Nanobody design against a Diversisporales thiol reductase

The target is gamma interferon inducible lysosomal thiol reductase from Diversisporales: MRREYYFFLACVFIVGYFLFPSNRLHPRKVLYDLNKPKVPVQLFVMSRCPDAVACESVFGEVLKQTNDITTITTNYVATLNDSAPYGASCKHEDIECIGNIQQLCFRYFYPDQATFFNFLLCLNRYIPKIGSRDWAMQCSKEMGVDYTPVDKCANSNHGRSLFIKSVGITNSYGVTKSCTIYIKGKLRCIKDDYWYDCPGGHEVNDFVRSIQDTYEGIE

The starting binder is a 121-residue nanobody: QVQLVESGGGLVQPGGSLRLSCAASGIDISDYAVGWYRQAPGKQRELVARSFPEFGAMYADSVKGRFTISRDNDKSTVYLQMNSLKPEDTAVYYCNIFGYDGKTFLPFESWGQGTQVTVSS

Predicted starting complex, target first:
């Protein structure tokens, strides 16, 4: 009885060390072989689109679970137009074009994807303010970064060039709907009023599974 | 294949200067942000300076006025001039490229293996 009690306590301590590791020991399926290429995820969006806001909210949660194994980027949906002030016509008017450029310029200076994505989520808290200088500056402050270089970029030919290039990339994928989701170069899901063309589902855990399967070479 | 090789580290007295170099191969650095990071023992890696193709450079507050990042695109080399060195600057210094693929705008990054800088009397 006394030996079995001691042995039971010893097993609990040993199991405790393996099941509840310190930060140096992470056995709960968050440890990846980081020598493999990260899984590319592309979100094709418009900065003032409610569907993009919904999609980006989902992928904010996806990024929290997959940051070590994925790269996530946005590219922008618009119609190229050399005569337009920003070189493209945006569905939600020129203020949306400005919003798109602000997001591209922010990513240019602050390329850490968690920082960039949290900047998007901050902007999305109030869609009618997306494209305003003050709102972008406030969201940059919340990210702990200086908005000054982003503002200069957004008011420059370089910012316009980033936008035109991003629209060109979106067109090269044949994408016309905000939000369209590609994982490793394949269409994974569309959110346009409702979710469709989403084999494998459209919940956070569904996208995490798709990314993990792709990373492990199952897909 | 992108490769980054740092050099120019060493031991220096407080108030001294060092010039770090980062030779890049397999990439044209003229279109990319190139930076220097450092990691002191027991601390997280932190940004020191980053040079952009346009819009100049950004510096950590702790090095502003003392450090200068520069690049020579023809030699595929990035420099960090470090003046008025302090013991707090002791770290391994890493060269880094961060950029976006021209066909997809997917981010990529590359790191060097680092060079030791030690500031002590």
């Amino acid at each position: 009885m006394r030996r079995e009690y001691y042995f039971f306590l010893a097993c609990v301590f040993i199991v405790g060390y393996f099941l509840f590791p310190s930060n140096r020991l992470h056995p709960r399926k968050v440890l990846y072989d980081l020598n493999k290429p990260k899984v590319p995820v592309q979100l094709f969006v418009m900065s003032r689109c409610p569907d993009a806001v919904a999609c980006e909210s989902v992928f904010g949660e996806v990024l929290k679970q997959t940051n070590d194994i994925t790269t996530i980027t946005t590219n922008y949906v618009a119609t190229l137009n050399d005569s337009a002030p920003y070189g493209a016509s945006c569905k939600h008017e020129d203020i949306e074009c400005i919003g798109n450029i602000q997001q591209l310029c922010f990513r240019y200076f602050y390329p850490d994807q968690a920082t960039f994505f949290n900047f998007l989520l901050c902007l999305n808290r109030y869609i009618p303010k997306i494209g305003s200088r003050d709102w972008a500056m406030q969201c940059s402050k919340e990210m702990g970064v200086d908005y000054t270089p982003v503002d200069k970029c957004a008011n420059s030919n370089h910012g316009r060039s980033l936008f035109i290039k991003s629209v060109g990339i979106t067109n090269s994928y044949g994408v016309t709907k905000s939000c369209t989701i590609y994982i490793k170069g394949k269409l994974r899901c569309i959110k346009d009023d409702y979710w469709y063309d989403c084999p494998g589902g459209h919940e956070v855990n569904d996208f995490v599974r798709s990314i993990q399967d792709t990373y492990e070479g199952i897909e | 294949q992108v490769q980054l090789v740092e050099s120019g580290g060493g031991l220096v007295q407080p108030g001294g200067s060092l010039r770090l170099s980062c030779a890049a191969s397999g990439i044209d650095i003229s279109d990319y942000a190139v930076g220097w990071y450092r990691q002191a023992p027991g601390k997280q890696r932190e940004l020191v300076a980053r040079s952009f193709p346009e819009f100049g450079a950004m510096y950590a507050d702790s090095v502003k006025g003392r450090f200068t990042i520069s690049r020579d695109n023809d030699k595929s080399t990035v420099y960090l001039q470090m003046n008025s060195l302090k013991p707090e600057d002791t770290a391994v210094y890493y060269c880094n490229i961060f950029g976006y693929d021209g066909k997809t705008f997917l981010p990529f990054e590359s790191w060097g293996q680092g060079t030791q800088v030690t500031v002590s009397s």

The site is largely helical, with strands along one side. With each chain numbered sequentially, not by an antibody scheme, the binder's CDR2 sits around target Tyr108, Phe109 and Pro111 and reaches His158. CDR3 extends from target Pro111 to the helix bearing Lys165 and Ile169 and the strands bearing Pro40, Gln42, Thr71 and Thr73. All structures and binding changes here are computed, not measured. Each mutant is made from, and compared with, the best design so far, called the working design.

1. Phe52Ser and Leu106Gly alter a CDR2 ring lying against target Tyr108 and Phe109 and a CDR3 side chain resting on target Pro40 and Gln42. The mutant scores far below the starting design and cannot be placed reliably on the target. Stripping hydrophobic bulk from both loops is the likely cause, though the mutations cannot be judged separately.

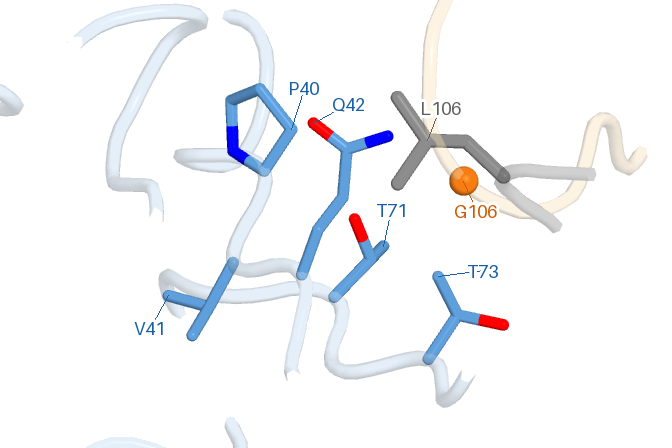
Leu106Gly near target Pro40 and Gln42, with the mutant laid onto the earlier pose (old side chain gray, new orange, target residues blue). Only one of the repeated predictions is pictured each time, with dashes for its possible hydrogen bonds; the description keeps to bonds found in a majority of the models.

2. Tyr32Leu changes a CDR1 residue that makes no consistent contact with the target. Predicted binding is stronger, and this becomes the working design. Leucine makes no consistent contact either, so the contacts do not explain the gain.

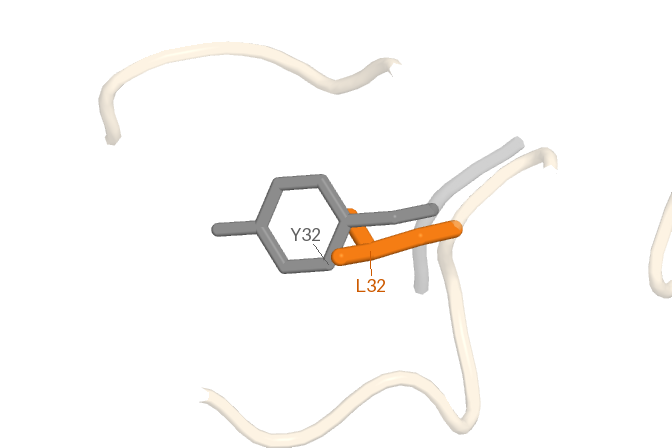
Tyr32Leu, with no target residue close enough to draw.

3. Glu109Met replaces a CDR3 acid that has no lasting partner on the target. The mutation is predicted to be severely damaging, and no dependable binding mode emerges. The glutamate might support the loop's shape or the binder's charge balance, but direct contacts offer no explanation.

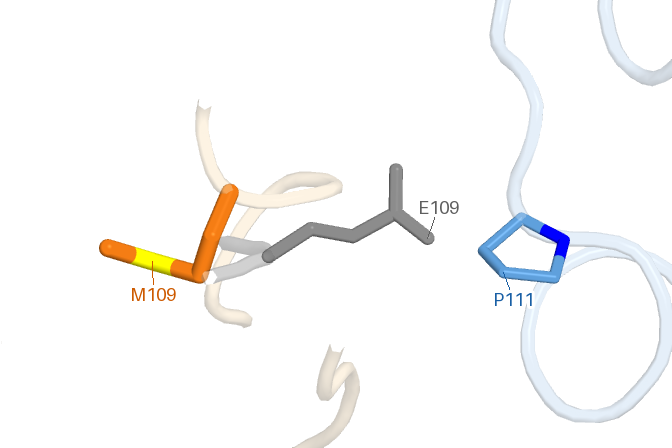
Glu109Met beside target Pro111.

4. Met58Val shortens a CDR2 residue touching target Phe109, while Phe105Glu replaces a CDR3 ring lying on target Asn75, Leu162, Lys165, Ser166 and Ile169. Predicted binding is much weaker, and the binder's position becomes uncertain. Burying a carboxylate against leucine and isoleucine would probably be costly, although Val58 may share the blame.

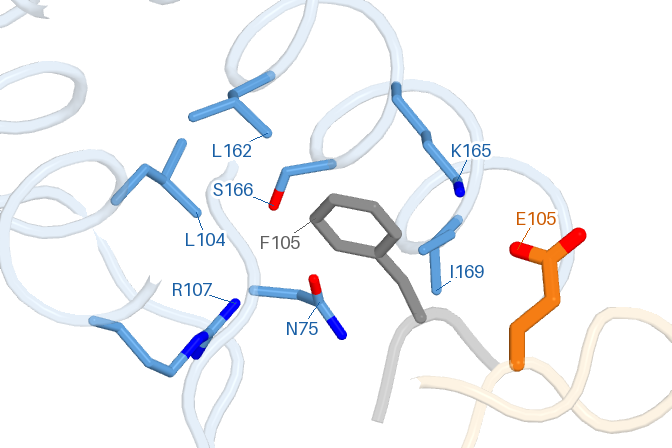
Phe105Glu among target Leu162, Lys165, Ser166 and Ile169.

5. Gly102Arg and Leu106Arg put arginines into CDR3, where the glycine grazes target Lys165 and Ile169 and the leucine covers target Pro40 and Gln42. The pair is expected to hurt. The binder adopts a different pose in which neither arginine finds a steady partner. Repulsion from target Lys165 and lost packing on the strands are both plausible reasons.

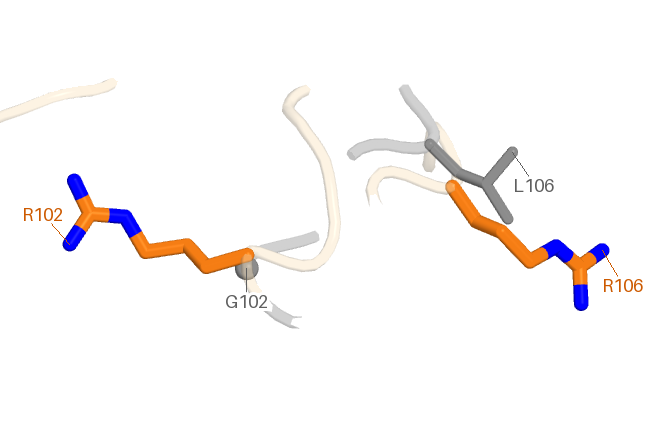
Leu106Arg and Gly102Arg, with the old binder laid onto the new pose and no target residue near enough to draw.

6. Tyr100Leu and Pro107Leu change CDR3 residues that lean on target Arg107 and on target Thr71 and Thr73, respectively. This mutant scores below the working design. Leu107 touches target Arg107 and Thr73, with a backbone hydrogen bond to the latter, and binder Glu109 gains a salt bridge to target Lys38. However, Leu100 loses contact, and binder Glu54 and Phe105 lose their packing against target His158 and Leu162, respectively. These losses appear to outweigh the gains.

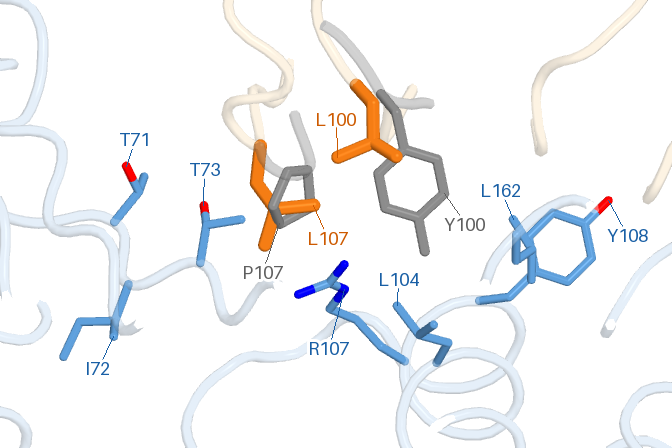
Pro107Leu and Tyr100Leu near target Thr71, Thr73, Arg107 and Leu162.

7. Arg50His alters a CDR2 residue that hydrogen-bonds to the backbone of target Phe109 and lies against Pro111. Predicted binding is far weaker, with no reliable placement of the binder. Histidine is probably too short to reach the backbone carbonyl as arginine does.

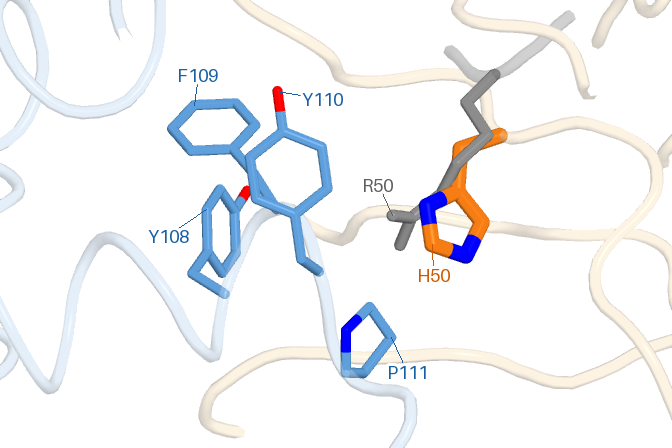
Arg50His beside target Tyr108, Phe109, Tyr110 and Pro111.

8. Glu54Gln neutralizes a CDR2 side chain that touches and hydrogen-bonds to target Tyr108 and His158. The change is predicted to be damaging. The binder docks differently, with Gln54 against target Gly60, Lys64 and Leu121 and hydrogen-bonded to Glu61 and Asn118. Since the two side chains are nearly the same size, the carboxylate itself seems to favor the original site.

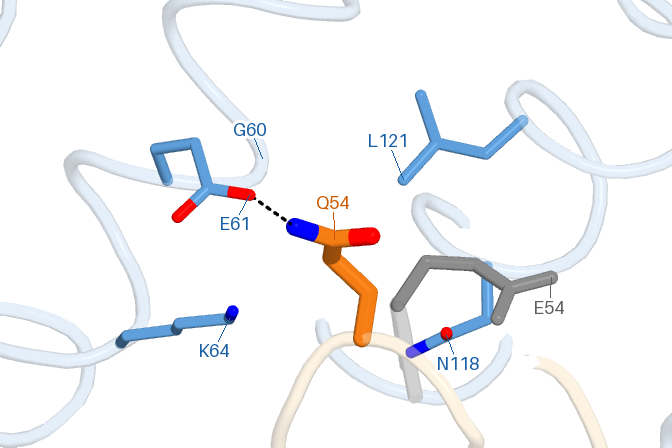
Glu54Gln near target Glu61, Lys64, Asn118 and Leu121, with the old binder laid onto the new pose.

9. Lys103Gly removes a CDR3 side chain that skims target Ile169 and Tyr173, and Pro107Leu replaces the proline on target Thr71 and Thr73. The result scores below the working design. In a shifted pose, Gly103 grazes target Leu162 and Leu107 has no steady partner. Binder Thr104 gains contacts, but Phe105 leaves target Leu162, Lys165 and Ser166. Adding glycine while removing proline may loosen the loop.

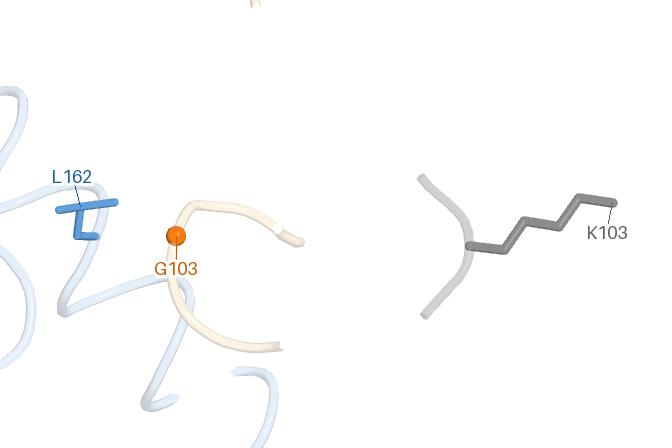
Lys103Gly near target Leu162, with the old binder laid onto the new pose.

10. Gly102Asp and Lys103Asp place acids where the glycine brushes target Lys165 and Ile169 and the lysine brushes target Ile169 and Tyr173. Together they are predicted to be advantageous, and both enter the working design. Asp102 forms a salt bridge with target Lys165, while Asp103 only skims Ile169. The new charge pair is the likeliest reason, although neither mutation is made alone.

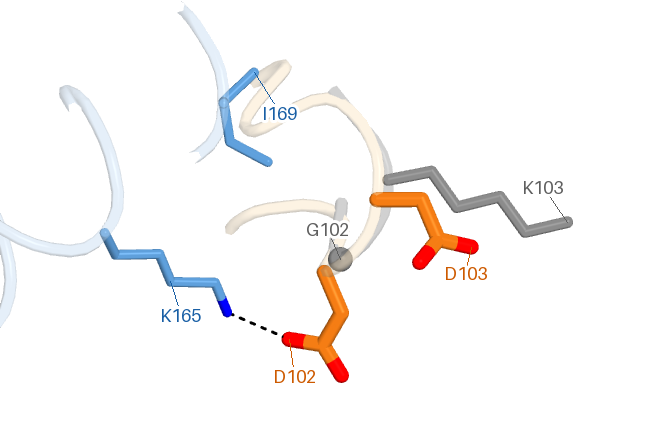
Gly102Asp and Lys103Asp beside target Lys165 and Ile169.

11. Arg50Asn replaces the arginine that now hydrogen-bonds to the backbones of target Tyr108 and Phe109 and rests on Pro111. Predicted binding is weaker. Asn50 makes no lasting contact, and a new one between binder Met58 and target Pro149 does not compensate. As with histidine, a shorter polar group seems unable to supply arginine's reach and charge.

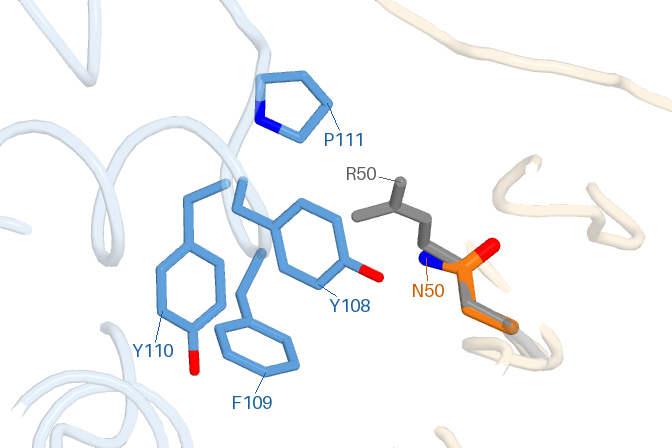
Arg50Asn beside target Tyr108, Phe109, Tyr110 and Pro111.

12. Phe105Ser exchanges the ring spanning target Leu104, Leu162, Lys165, Ser166 and Ile169 for a small hydroxyl side chain. It is expected to hurt badly. Of those partners serine keeps only Ile169, and binder Pro107 loses touch with target Arg107. This single mutation suggests that the helical patch needs a broad nonpolar surface, which also fits the earlier mutant carrying Glu105.

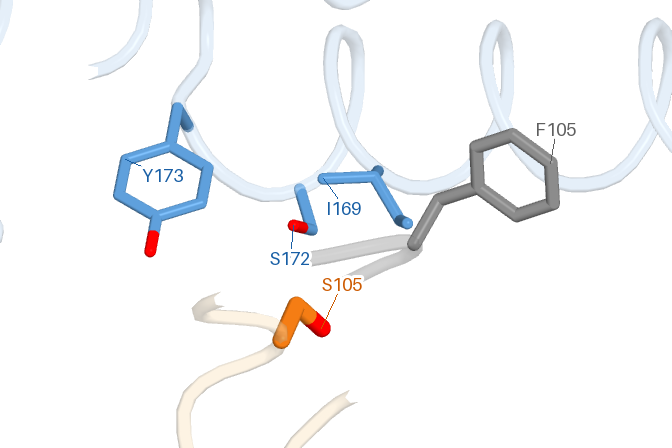
Phe105Ser near target Ile169, Ser172 and Tyr173, with the old binder laid onto the new pose.

13. Phe55Trp enlarges a CDR2 ring set among target Tyr108, Phe109, Lys152, Cys153 and His158, and Phe105Tyr adds a hydroxyl to the ring on the target's Leu162 to Ile169 patch. The pair is predicted to be tolerated, with essentially no change, and is not carried forward. Trp55 keeps the old partners and adds target Ser156 and a hydrogen bond to His158. Tyr105 retains target Leu104 and Ile169 and gains a backbone hydrogen bond to Thr73. Gains and losses may cancel, as binder Glu54 also gives up its bond to target His158.

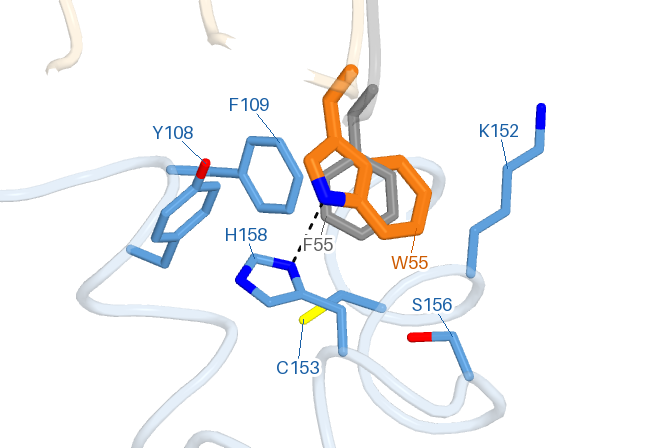
Phe55Trp among target Tyr108, Phe109, Cys153, Ser156 and His158.

14. Phe98Trp expands a CDR3 ring resting on target Pro111, and Leu106Ile reshapes the side chain over target Pro40 and Gln42. The mutant scores above the working design and replaces it. Trp98 reaches target Arg107 and Tyr108 as well as Pro111, whereas Ile106 keeps leucine's partners. Binder Phe105 and Pro107 lose target Leu104 and Arg107, respectively. The wider indole plausibly helps, though a better fit by isoleucine cannot be excluded.

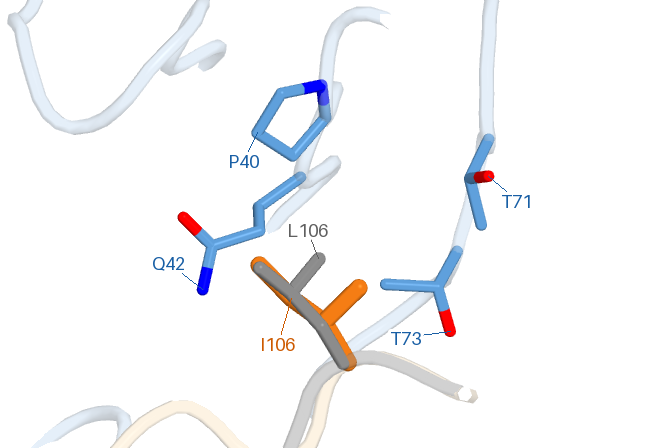
Leu106Ile near target Pro40, Gln42, Thr71 and Thr73.

15. Trp98Met replaces the indole on target Arg107, Tyr108 and Pro111, and Asp102Arg reverses the charge paired with target Lys165. Predicted binding is much weaker. Met98 holds only target Pro111, Arg102 merely grazes target Lys165, and binder Arg50 loses its bond to the backbone of target Tyr108. Reduced packing and the broken salt bridge could both contribute.

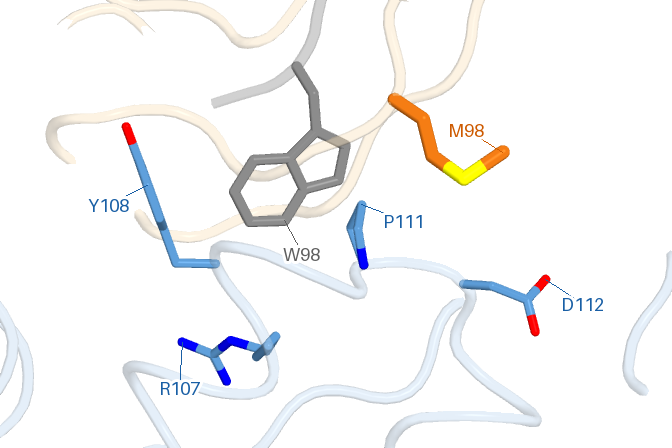
Trp98Met beside target Arg107, Tyr108, Pro111 and Asp112.

16. Asp103Arg reverses the charge of a residue in slight contact with target Ile169. The mutant scores about level with the working design, which keeps Asp103. Arginine makes the same marginal contact. Charge apparently matters little here, which points to Asp102 as the more useful of the paired aspartates.

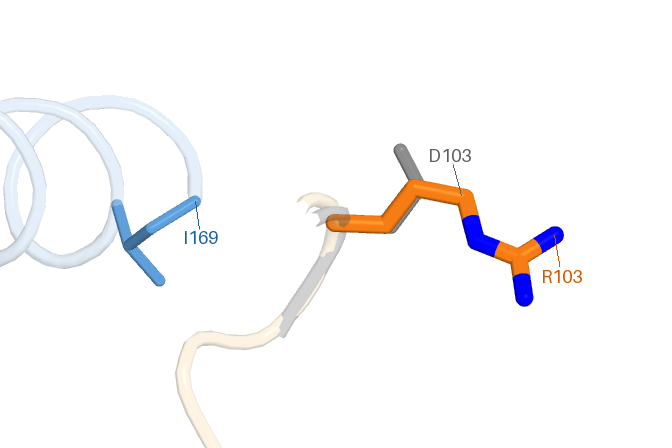
Asp103Arg near target Ile169.

17. Tyr100Asp substitutes an acid for a ring that now lies against target Leu162. The mutation is expected to hurt. Asp100 does form a salt bridge with target Arg107, but binder Arg50 and Trp98 both lose their contact with target Tyr108, and binder Phe105 leaves target Leu162. The tyrosine may help seat its neighbors, a role the charge pair does not seem to fill.

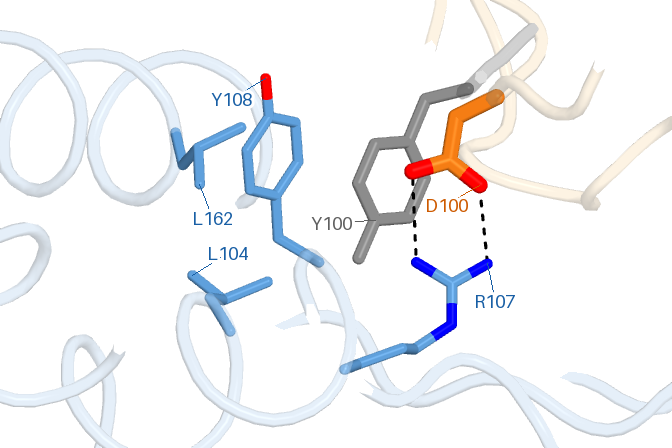
Tyr100Asp among target Leu104, Arg107, Tyr108 and Leu162.

18. Phe55Val puts a small branched side chain in place of the ring contacting target Tyr108, Phe109, Cys153, Ser156 and His158. This scores far below the working design. Valine reaches only target Phe109. Given that the mutant carrying Trp55 is tolerated, the pocket probably needs aromatic bulk and not just a hydrophobic residue.

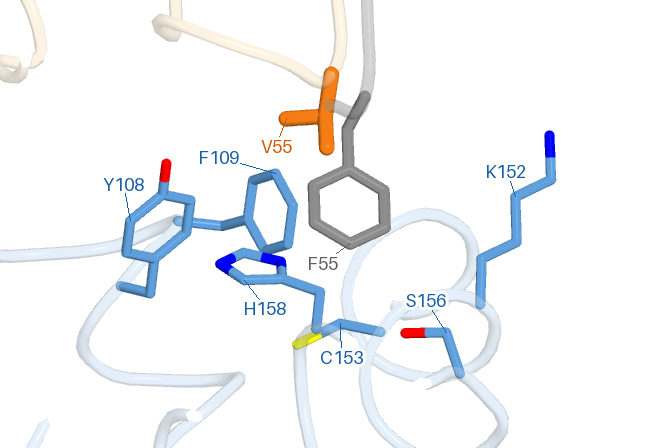
Phe55Val among target Tyr108, Phe109, Cys153, Ser156 and His158.

The best design overall is mutant 14, which carries Tyr32Leu, Phe98Trp, Gly102Asp, Lys103Asp and Leu106Ile and scores far above the start, with a confidently predicted interface.

Its sequence is: QVQLVESGGGLVQPGGSLRLSCAASGIDISDLAVGWYRQAPGKQRELVARSFPEFGAMYADSVKGRFTISRDNDKSTVYLQMNSLKPEDTAVYYCNIWGYDDDTFIPFESWGQGTQVTVSS

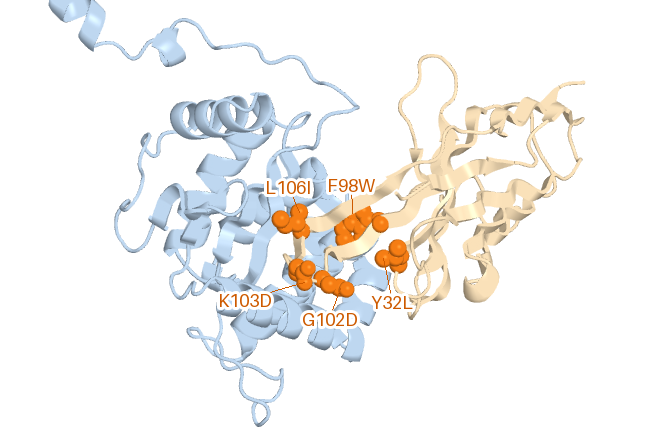
The final complex, with the target pale blue, the binder pale orange and the side chains that differ from the start as orange spheres.

The predictions favor a binder with large aromatic side chains on the target's helices: at binder position 55, between target Phe109 and His158, and at 105, over target Leu162 to Ile169. Tryptophan at 98, against target Arg107, Tyr108 and Pro111, is favored together with isoleucine at 106 on target Pro40 and Gln42. The preferred polar contacts are specific, with binder Arg50 reaching the target backbone at Tyr108 and Phe109, binder Glu54 meeting target His158, and binder Asp102 pairing with target Lys165.

The predictions also favor keeping binder Tyr100, as well as Leu32 and Glu109, although these last two make no steady contact. Binder Phe52, Met58 and Pro107 look worth retaining, on evidence from paired mutations only, while position 103 accepts either charge. The changes to avoid are shrinking the binder's aromatic anchors, shortening Arg50, neutralizing Glu54 and, judging from double mutants, placing arginine at 102 or 106. A new salt bridge is not expected to help if it costs the packing around it.